# Fitting an antibody to the loops and acidic edge of an RlpA-like barrel

How can a binder grip a surface rich in amides, carboxylates and exposed backbone, with only small hydrophobic patches? Polar groups give up water when buried, and they generally need new partners in return. This is the problem posed by our target, an RlpA-like double-psi beta-barrel domain-containing protein from Tieghemiomyces parasiticus.

Target sequence: MTSILTPPIVAATKTVPAFRQEDHVMVGSCNIRCEPGSLWISLGSAEMQNPPNPNSNPKCGKLATVTFDGGPPLNLTITDTCDDCGHNGYAVAVSGAAAKALGPKFMALDRPDITYSINS

Starting antibody Fv: VH: QVQLQESGPGLVAPSQSLSITCTVSGFSLTSYIVNWVRQPPGKGLEWLGMILSSGSTYYNSALKSRLSISKDNSKSQVFLKMNSLHTDDTARYYCARGISVSSDYWGQGTTLTVSS VL: DIVLTQSPASLSASVGETVTITCRASGNIYGKVAWYQQKQGKSPQLLVYYRSKLADGVPSRFSGSGSGTQYSLKINSLQPDDFGSYYCQHFQRDPNTFGGGTKLEIK

Co-folded model of the target and the binder:
Amino acid sequence: MTSILTPPIVAATKTVPAFRQEDHVMVGSCNIRCEPGSLWISLGSAEMQNPPNPNSNPKCGKLATVTFDGGPPLNLTITDTCDDCGHNGYAVAVSGAAAKALGPKFMALDRPDITYSINS
Amino acid sequence: QVQLQESGPGLVAPSQSLSITCTVSGFSLTSYIVNWVRQPPGKGLEWLGMILSSGSTYYNSALKSRLSISKDNSKSQVFLKMNSLHTDDTARYYCARGISVSSDYWGQGTTLTVSS
Amino acid sequence: DIVLTQSPASLSASVGETVTITCRASGNIYGKVAWYQQKQGKSPQLLVYYRSKLADGVPSRFSGSGSGTQYSLKINSLQPDDFGSYYCQHFQRDPNTFGGGTKLEIK
């Protein structure tokens, strides 16, 4: 009897520009309430590939692990889609609290590059 | 086909309460947002609030103390209640299906007149 | 709250002309704008969502564009059926406010 093992899921990483957003109560494309101070990420449209009802996207509610400038990883909840972020649909936006957690160097730059991978 | 239909009292006295029912068909309330929007005569659109597929509710902050939105998924109905009516609450009230970035299907609306 | 300012408030144009209606947001809305047409006595109808995506059945002479705080709805080759009011709405945060509207009258 041979068993078929799924290969290990290797998280693909991408380095992309990141926008900062203000902290407000919002509901993004995932139909998940985001409170001020919460750690969320809005992924680009090319990454999200939303179905006709974006609330049904399987990425909704999962974590993305983000690093900036070789710093410690930060886990952000995928809650939204940024269709207008650019970089061929892969640039992202992060919550204000996430931007602060990435540190003062991140906060001092306009659209700094971050590296992210999506957790299964 | 996707349809929404509002049903309300038509005429209500000031200080009373409004109750409007939105009956939907062609989609499940467990998969879509429903928005409430009103339009006073000759004026623009005003977002009142929404109920998410999960049942969580959000309201226009200026009206939040007077609004309540609820739903019954099994009956395909969404309910808008508004307390302490004023004459300037006179408007056409709409329910609309939402997908977080649009309100893609609208009911025909129901007119509420608040008058002594 | 994000305030949407539409301009112009009213507009007269002839059949066959091209018109542009603008929606200016008081803060960045990241393309999360929808446009609606409302004919006299009727419910609003979705034309464009997420800045530039056409709703089903909407003719390609309608188009949306913009970024940041500045967004536009363009109508090429106006038809008699295009008169009415137009509204923008944002979905960046609660409340999902509407613009004040633009009334399009055919000359």
């Amino acid at each position: 009897m041979t068993s078929i093992l799924t290969p290990p899921i290797v998280a693909a990483t991408k380095t992309v520009p990141a926008f900062r957003q203000e902290d407000h109560v919002m509901v993004g494309s995932c139909n998940i309430r985001c409170e001020p101070g919460s750690l969320w990420i809005s992924l680009g449209s090319a990454e999200m590939q939303n179905p006709p009802n974006p609330n049904s996207n399987p990425k909704c509610g999962k974590l993305a692990t983000v690093t900036f400038d070789g710093g410690p990883p930060l886990n952000l909840t995928i809650t939204d889609t940024c269709d207008d972020c650019g970089h061929n649909g892969y640039a992202v936006a992060v919550s204000g609290a996430a931007a602060k957690a990435l540190g003062p160097k991140f906060m001092a730059l306009d659209r700094p590059d971050i590296t992210y991978s999506i957790n299964s | 086909q996707v349809q929404l239909q509002e049903s309300g009292p038509g005429l209500v006295a000031p200080s009373q309460s409004l109750s409007i029912t939105c009956t939907v068909s062609g989609f499940s309330l467990t998969s879509y947002i429903v928005n409430w929007v009103r339009q006073p005569p000759g004026k623009g659109l005003e977002w009142l609030g929404m109920i998410l597929s999960s049942g969580s509710t959000y309201y226009n902050s200026a009206l939040k103390s007077r609004l309540s939105i609820s739903k019954d998924n099994s009956k395909s109905q969404v309910f808008l209640k508004m307390n302490s009516l004023h004459t300037d609450d006179t408007a056409r009230y709409y329910c609309a299906r939402g997908i977080s970035v649009s309100s893609d299907y609208w009911g025909q609306g129901t007119t509420l007149t608040v008058s002594s | 709250d994000i305030v949407l300012t539409q301009s112009p408030a009213s507009l007269s144009a002839s059949v066959g002309e091209t018109v542009t209606i603008t929606c200016r947001a008081s803060g960045n809305i990241y393309g999360k704008v929808a446009w609606y047409q409302q004919k006299q006595g009727k419910s609003p109808q979705l034309l464009v969502y997420y800045r530039s995506k056409l709703a089903d059945g909407v003719p390609s002479r309608f188009s949306g564009s913009g970024s940041g705080t500045q967004y536009s709805l363009k109508i090429n080759s106006l038809q008699p059926d295009d008169f009415g009011s137009y509204y923008c709405q944002h979905f960046q945060r609660d409340p999902n406010t509407f613009g004040g509207g633009t009334k399009l009258e055919i000359k």

Every structure, gain, loss and tie described here is computed rather than measured. Binder residues carry H: or L: for the heavy or light chain, while target residues have no prefix. Numbering is sequential along each chain. Each step is compared with the working design, the best one so far.

## Step 1. H:p.Leu52Tyr

H:Leu52, in CDR-H2, rests against Val27. One would expect the tyrosine variant to bind far more weakly than the working design, so leucine stays. The variant cannot be placed reliably on the target; perhaps the rigid ring is too large for this spot.

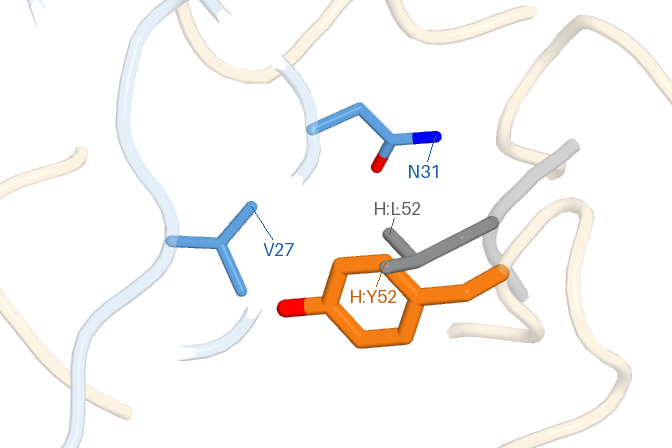
H:p.Leu52Tyr beside Val27 and Asn31, with the old side chain gray, the new one orange and target residues blue. Throughout, dashed lines are the polar contacts of just the one model drawn; a bond that most other predictions lack is treated as absent in the text.

## Step 2. H:p.Ser53His

The neighbouring H:Ser53 hydrogen-bonds to Asn31. At a glance, histidine seems to hurt predicted binding, and serine is kept. No dependable pose emerges, but imidazole may crowd a space that suits a small residue.

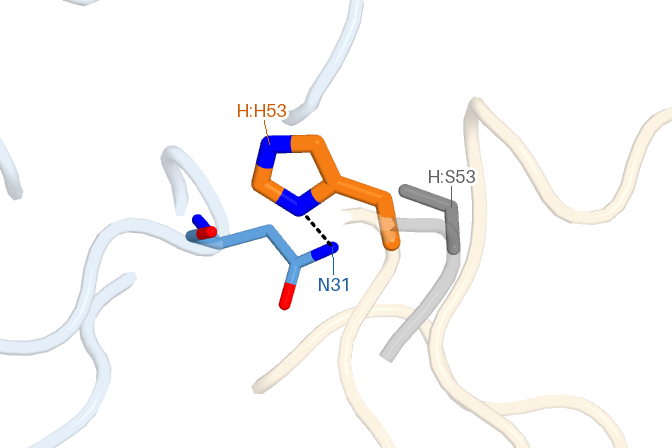
H:p.Ser53His beside Asn31.

## Step 3. H:p.Leu52Val, L:p.Tyr30Phe and L:p.Arg93His

H:Leu52 touches Val27, and L:Tyr30 in CDR-L1 touches Gln21. In CDR-L3, L:Arg93 forms a salt bridge with Glu22 and lies against His24, hydrogen-bonding to it.

Computed affinity following these substitutions turns out lower, and none is retained. The binding geometry is uncertain, so the shorter aliphatic chain, missing hydroxyl and reduced charge all remain suspects.

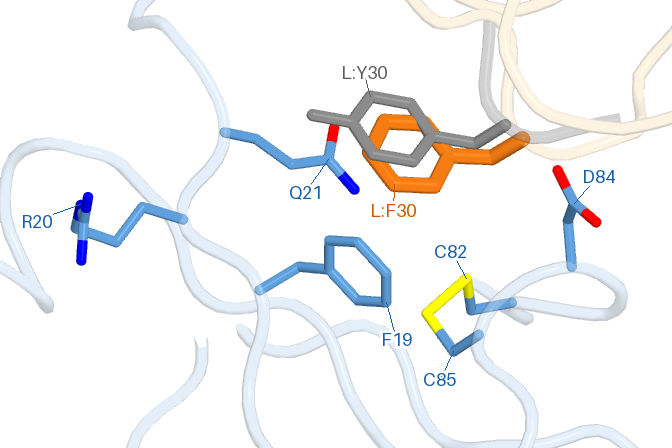
L:p.Tyr30Phe near Phe19, Arg20, Gln21 and Asp84.

## Step 4. H:p.Ile99Phe and L:p.Tyr50Ala

H:Ile99 in CDR-H3 leans on Pro54. L:Tyr50 in CDR-L2 covers Asp83 and hydrogen-bonds to the Thr81 backbone.

The prediction for this pair on the target is probable impairment, so the working design stands. Removing the tyrosine ring could leave a gap, or phenylalanine could fit poorly; without a trustworthy pose, both are guesses.

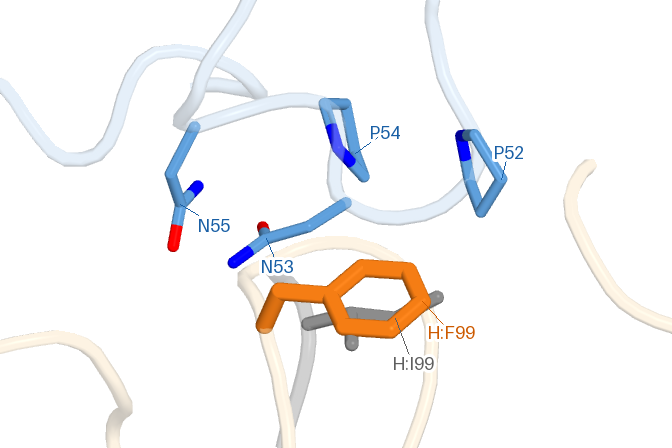
H:p.Ile99Phe beside the target loop from Pro52 to Asn55.

## Step 5. H:p.Tyr58Pro and L:p.Tyr30His

H:Tyr58 in CDR-H2 contacts Val27 and Arg33, while L:Tyr30 meets Gln21. Modelled in complex with the target, this variant is seemingly a much stronger binder, and it becomes the working design.

Proline keeps the Arg33 contact, and histidine stays against Gln21. H:Leu52 now reaches Ile32 and Arg33, and the H:Ser53 backbone bonds to Asn31, although hydrogen bonds from H:Ser100 to Gly28 and L:Tyr50 to Thr81 disappear. CDR-H2 may be settling closer, but neither substitution can be credited alone.

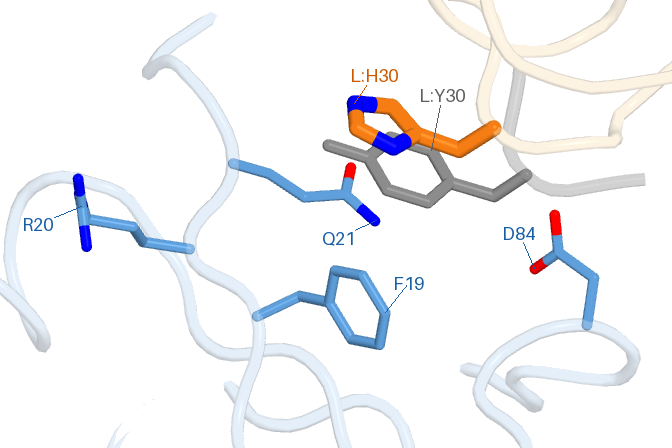
L:p.Tyr30His with Phe19, Arg20, Gln21 and Asp84.

## Step 6. L:p.Asp94Val

L:Asp94 in CDR-L3 sits against Val25, shares a backbone-to-backbone hydrogen bond with it, and forms a salt bridge with Arg33. One would expect the valine variant to bind more tightly, and it is carried forward.

Both Val25 interactions survive, while the salt bridge and the H:Pro58 contact with Arg33 are lost. Plausibly, dehydrating a carboxylate beside a hydrophobic side chain costs more than the ion pair repays.

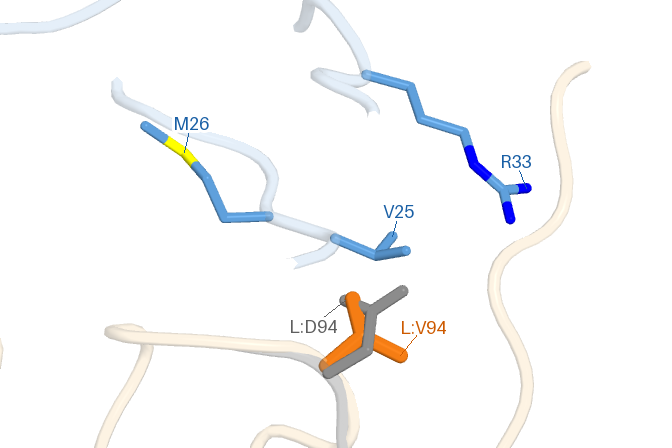
L:p.Asp94Val with Val25, Met26 and Arg33.

## Step 7. H:p.Ser31Asp, H:p.Pro58Ala and L:p.Gly31Arg

H:Ser31 in CDR-H1 bonds to Asn53 through its backbone. H:Pro58 only grazes Val27 and Arg33, as L:Gly31 in CDR-L1 does Asp84. On a quick reading, the set seems neutral for predicted binding and is not adopted.

H:Asp31 adds a backbone bond to Asn55, H:Ala58 hardly reaches Arg33, and L:Arg31 bonds to the Asp83 backbone while touching Asp84. Losses elsewhere, including the bond from L:Tyr50 to Asp80, may offset the gains.

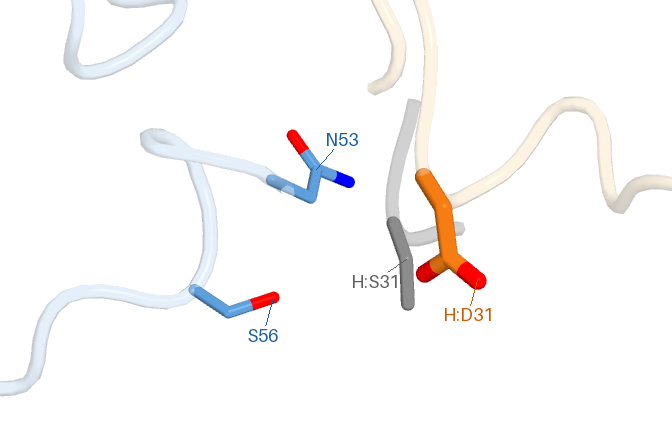
H:p.Ser31Asp near the target's Asn53 and Ser56.

## Step 8. H:p.Ile33Leu, L:p.Gly31Arg and L:p.Gln92Asn

H:Ile33 in CDR-H1 contacts Asn31, and L:Gly31 brushes Asp84. L:Gln92 in CDR-L3 hydrogen-bonds to Gln21 and, through its backbone, to His24. Predicted affinity following these substitutions turns out higher, and all three are kept.

Leucine still meets Asn31, asparagine retains only the Gln21 bond, and arginine lies against Cys85. Extra packing and positive charge near the acidic stretch may help, but the same arginine appears in the neutral step 7, so its share is unclear.

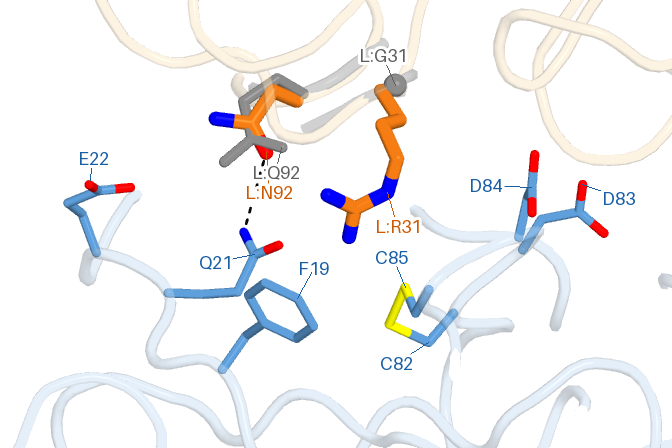
L:p.Gln92Asn and L:p.Gly31Arg near Gln21, Glu22, Asp84 and Cys85.

## Step 9. H:p.Ser31Gln, H:p.Tyr32Val and H:p.Ser100Tyr

The H:Ser31 backbone and H:Tyr32 both engage Asn53. H:Ser100 in CDR-H3 touches Ser29, and its backbone bonds to Asn55. For this trio on the target, the computed verdict is a probable wash, leaving the working design unchanged.

H:Gln31 preserves the backbone bond, and H:Tyr100 contacts Ser29 and Pro54 while bonding to Asp83. H:Val32 makes only glancing contact, so the ring gained may simply compensate for the ring lost.

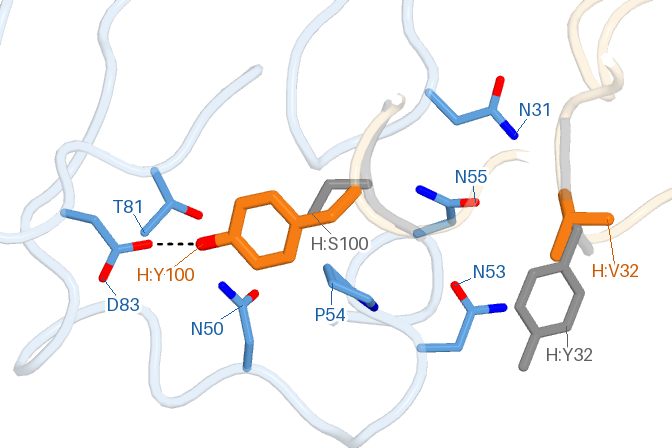
H:p.Ser100Tyr and H:p.Tyr32Val near Asn53, Pro54, Asn55 and Asp83.

## Step 10. H:p.Ser53Gly

H:Ser53 now bonds to Asn31 through both side chain and backbone. The glycine variant, modelled with the target, is seemingly no different as a binder, and serine stays.

The backbone bond persists, while the hydroxyl bond and a contact between L:Lys53 and Asp83 vanish. Together with step 2, this suggests that small size matters more here than the hydroxyl.

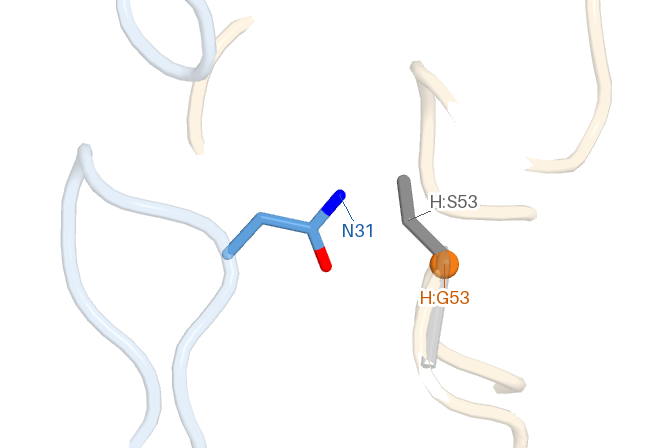
H:p.Ser53Gly beside Asn31.

## Step 11. H:p.Ile99Ala, L:p.Arg31Gly and L:p.Val94Pro

H:Ile99 now only skims Pro52 and Pro54, L:Arg31 contacts Cys85, and L:Val94 holds Val25 by packing and backbone pairing. One would expect this variant to bind far more weakly, and it is discarded.

H:Ala99 gains a backbone bond to Asn55, but glycine gives up Cys85. Proline, which has no amide hydrogen, touches Val25 without the backbone bond. That loss is a plausible cause, though the H:Ser53 backbone bond to Asn31 and the L:Asn92 bond to Gln21 also break.

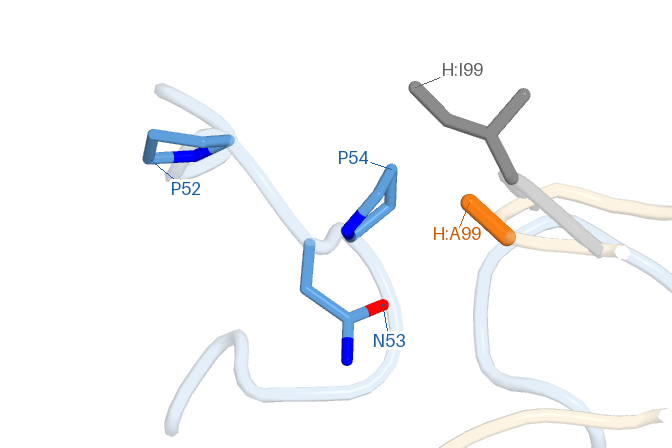
H:p.Ile99Ala with Pro52, Asn53 and Pro54.

## Step 12. L:p.Asn92Ser

L:Asn92 hydrogen-bonds to Gln21. In brief, serine seems binding-neutral in the model, so asparagine remains. The shorter side chain scarcely reaches Gln21 and Met26, but L:Arg93 regains its salt bridge with Glu22, which may balance the loss.

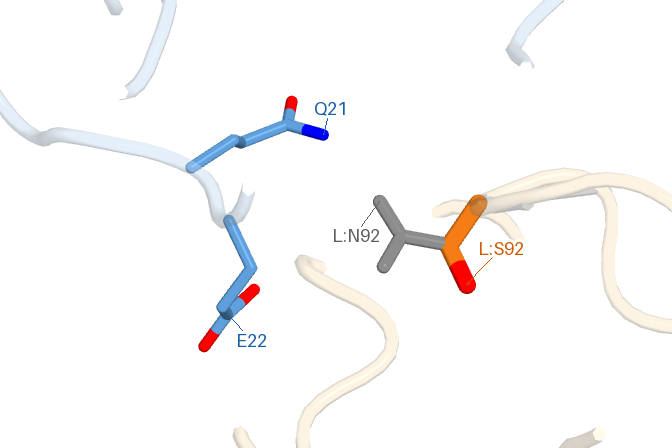
L:p.Asn92Ser with Gln21 and Glu22.

## Step 13. H:p.Ser31His, H:p.Leu52Trp and H:p.Ser56Arg

The H:Ser31 backbone bonds to Asn53. In CDR-H2, H:Leu52 nestles among Val27, Asn31, Ile32 and Arg33, and H:Ser56 bonds to Arg33.

Predicted affinity following these substitutions turns out far lower, and the set is dropped. No reliable complex is obtained. Tryptophan may overfill the site, echoing step 1, and the new arginine may repel Arg33.

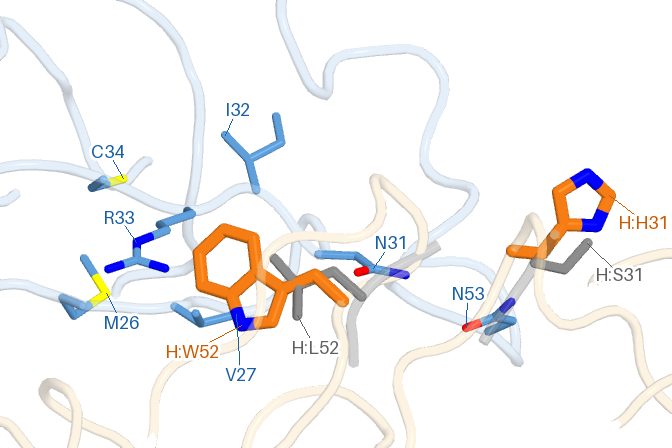
H:p.Leu52Trp and H:p.Ser31His, laid onto the earlier design's pose, near Val27, Asn31, Ile32, Arg33 and Asn53.

## Step 14. L:p.Tyr50Phe, L:p.Arg51Glu and L:p.Ser52Asn

In CDR-L2, L:Tyr50 contacts Ser29 and Asp83 and bonds to Asp80 and the Ser29 backbone. L:Arg51 forms a salt bridge with Asp84, and L:Ser52 grazes Asp83 and Asp84. The forecast for this set on the target is probable impairment, and it is not kept.

Phenylalanine retains only the Asp83 contact, and neither L:Glu51 nor L:Asn52 engages steadily. Removing hydrogen-bond donors and placing a carboxylate near aspartates probably both contribute.

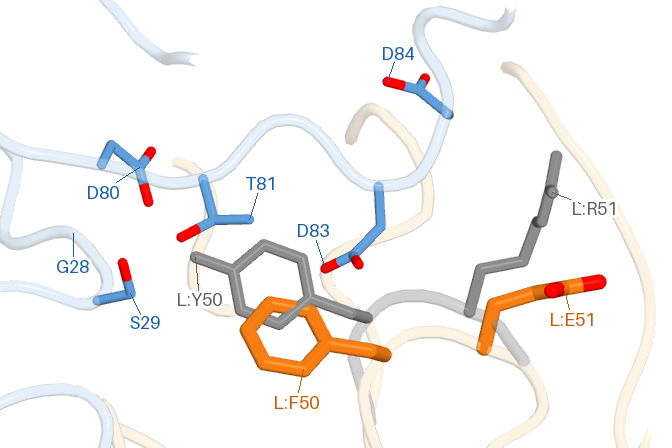
L:p.Tyr50Phe and L:p.Arg51Glu near Ser29, Asp80, Asp83 and Asp84.

## Step 15. H:p.Ser100Asn, L:p.Arg31Tyr and L:p.Lys53Ser

H:Ser100 engages Ser29 and Asn55, L:Arg31 touches Cys85, and L:Lys53 in CDR-L2 lies against Asp83. Modelled in the complex, this variant is seemingly a weaker binder and is set aside.

H:Asn100 contacts Pro54 instead, L:Tyr31 covers Cys82 and Cys85, and L:Ser53 all but loses Asp83. The added packing may not repay the removal of positive charge near the aspartates.

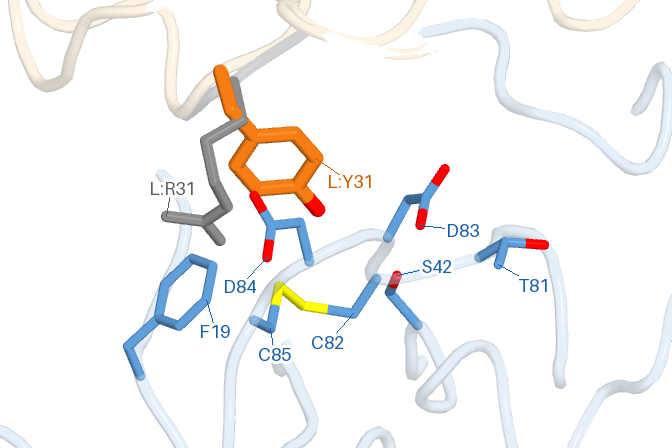
L:p.Arg31Tyr near Phe19, Cys82, Asp84 and Cys85.

## The resulting design

The best design comes from step 8 and is predicted to bind far better than the start, with a confidently modelled interface. It carries H:p.Ile33Leu, H:p.Tyr58Pro, L:p.Tyr30His, L:p.Gly31Arg, L:p.Gln92Asn and L:p.Asp94Val.

Final sequence: VH: QVQLQESGPGLVAPSQSLSITCTVSGFSLTSYLVNWVRQPPGKGLEWLGMILSSGSTPYNSALKSRLSISKDNSKSQVFLKMNSLHTDDTARYYCARGISVSSDYWGQGTTLTVSS VL: DIVLTQSPASLSASVGETVTITCRASGNIHRKVAWYQQKQGKSPQLLVYYRSKLADGVPSRFSGSGSGTQYSLKINSLQPDDFGSYYCQHFNRVPNTFGGGTKLEIK

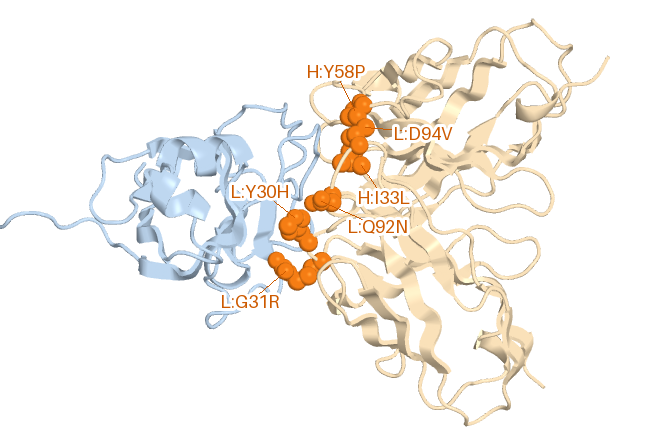
The whole final complex, with the target pale blue, the binder pale orange and side chains that differ from the start as orange spheres.

## What this target wants

Against the target loop from Val25 to Arg33, the predictions favor modest side chains and backbone hydrogen bonds. That means leucine at H:52, a small residue at H:53, and valine rather than aspartate at L:94. Single substitutions support each of these preferences.

The remaining evidence comes mostly from grouped substitutions. Facing Asp80, Asp83 and Asp84, the predictions favor donors and positive charge, supplied by L:Tyr50, L:Arg51, L:Lys53 and the unvaried L:Lys32, with L:Arg31 nearby. H:Pro58 and L:His30 are favored as a pair, while L:92 accepts asparagine or serine.

The predictions argue against bulky rings at H:52 or H:53 and, less directly, against proline at L:94 or a CDR-L2 stripped of its donors and positive charge.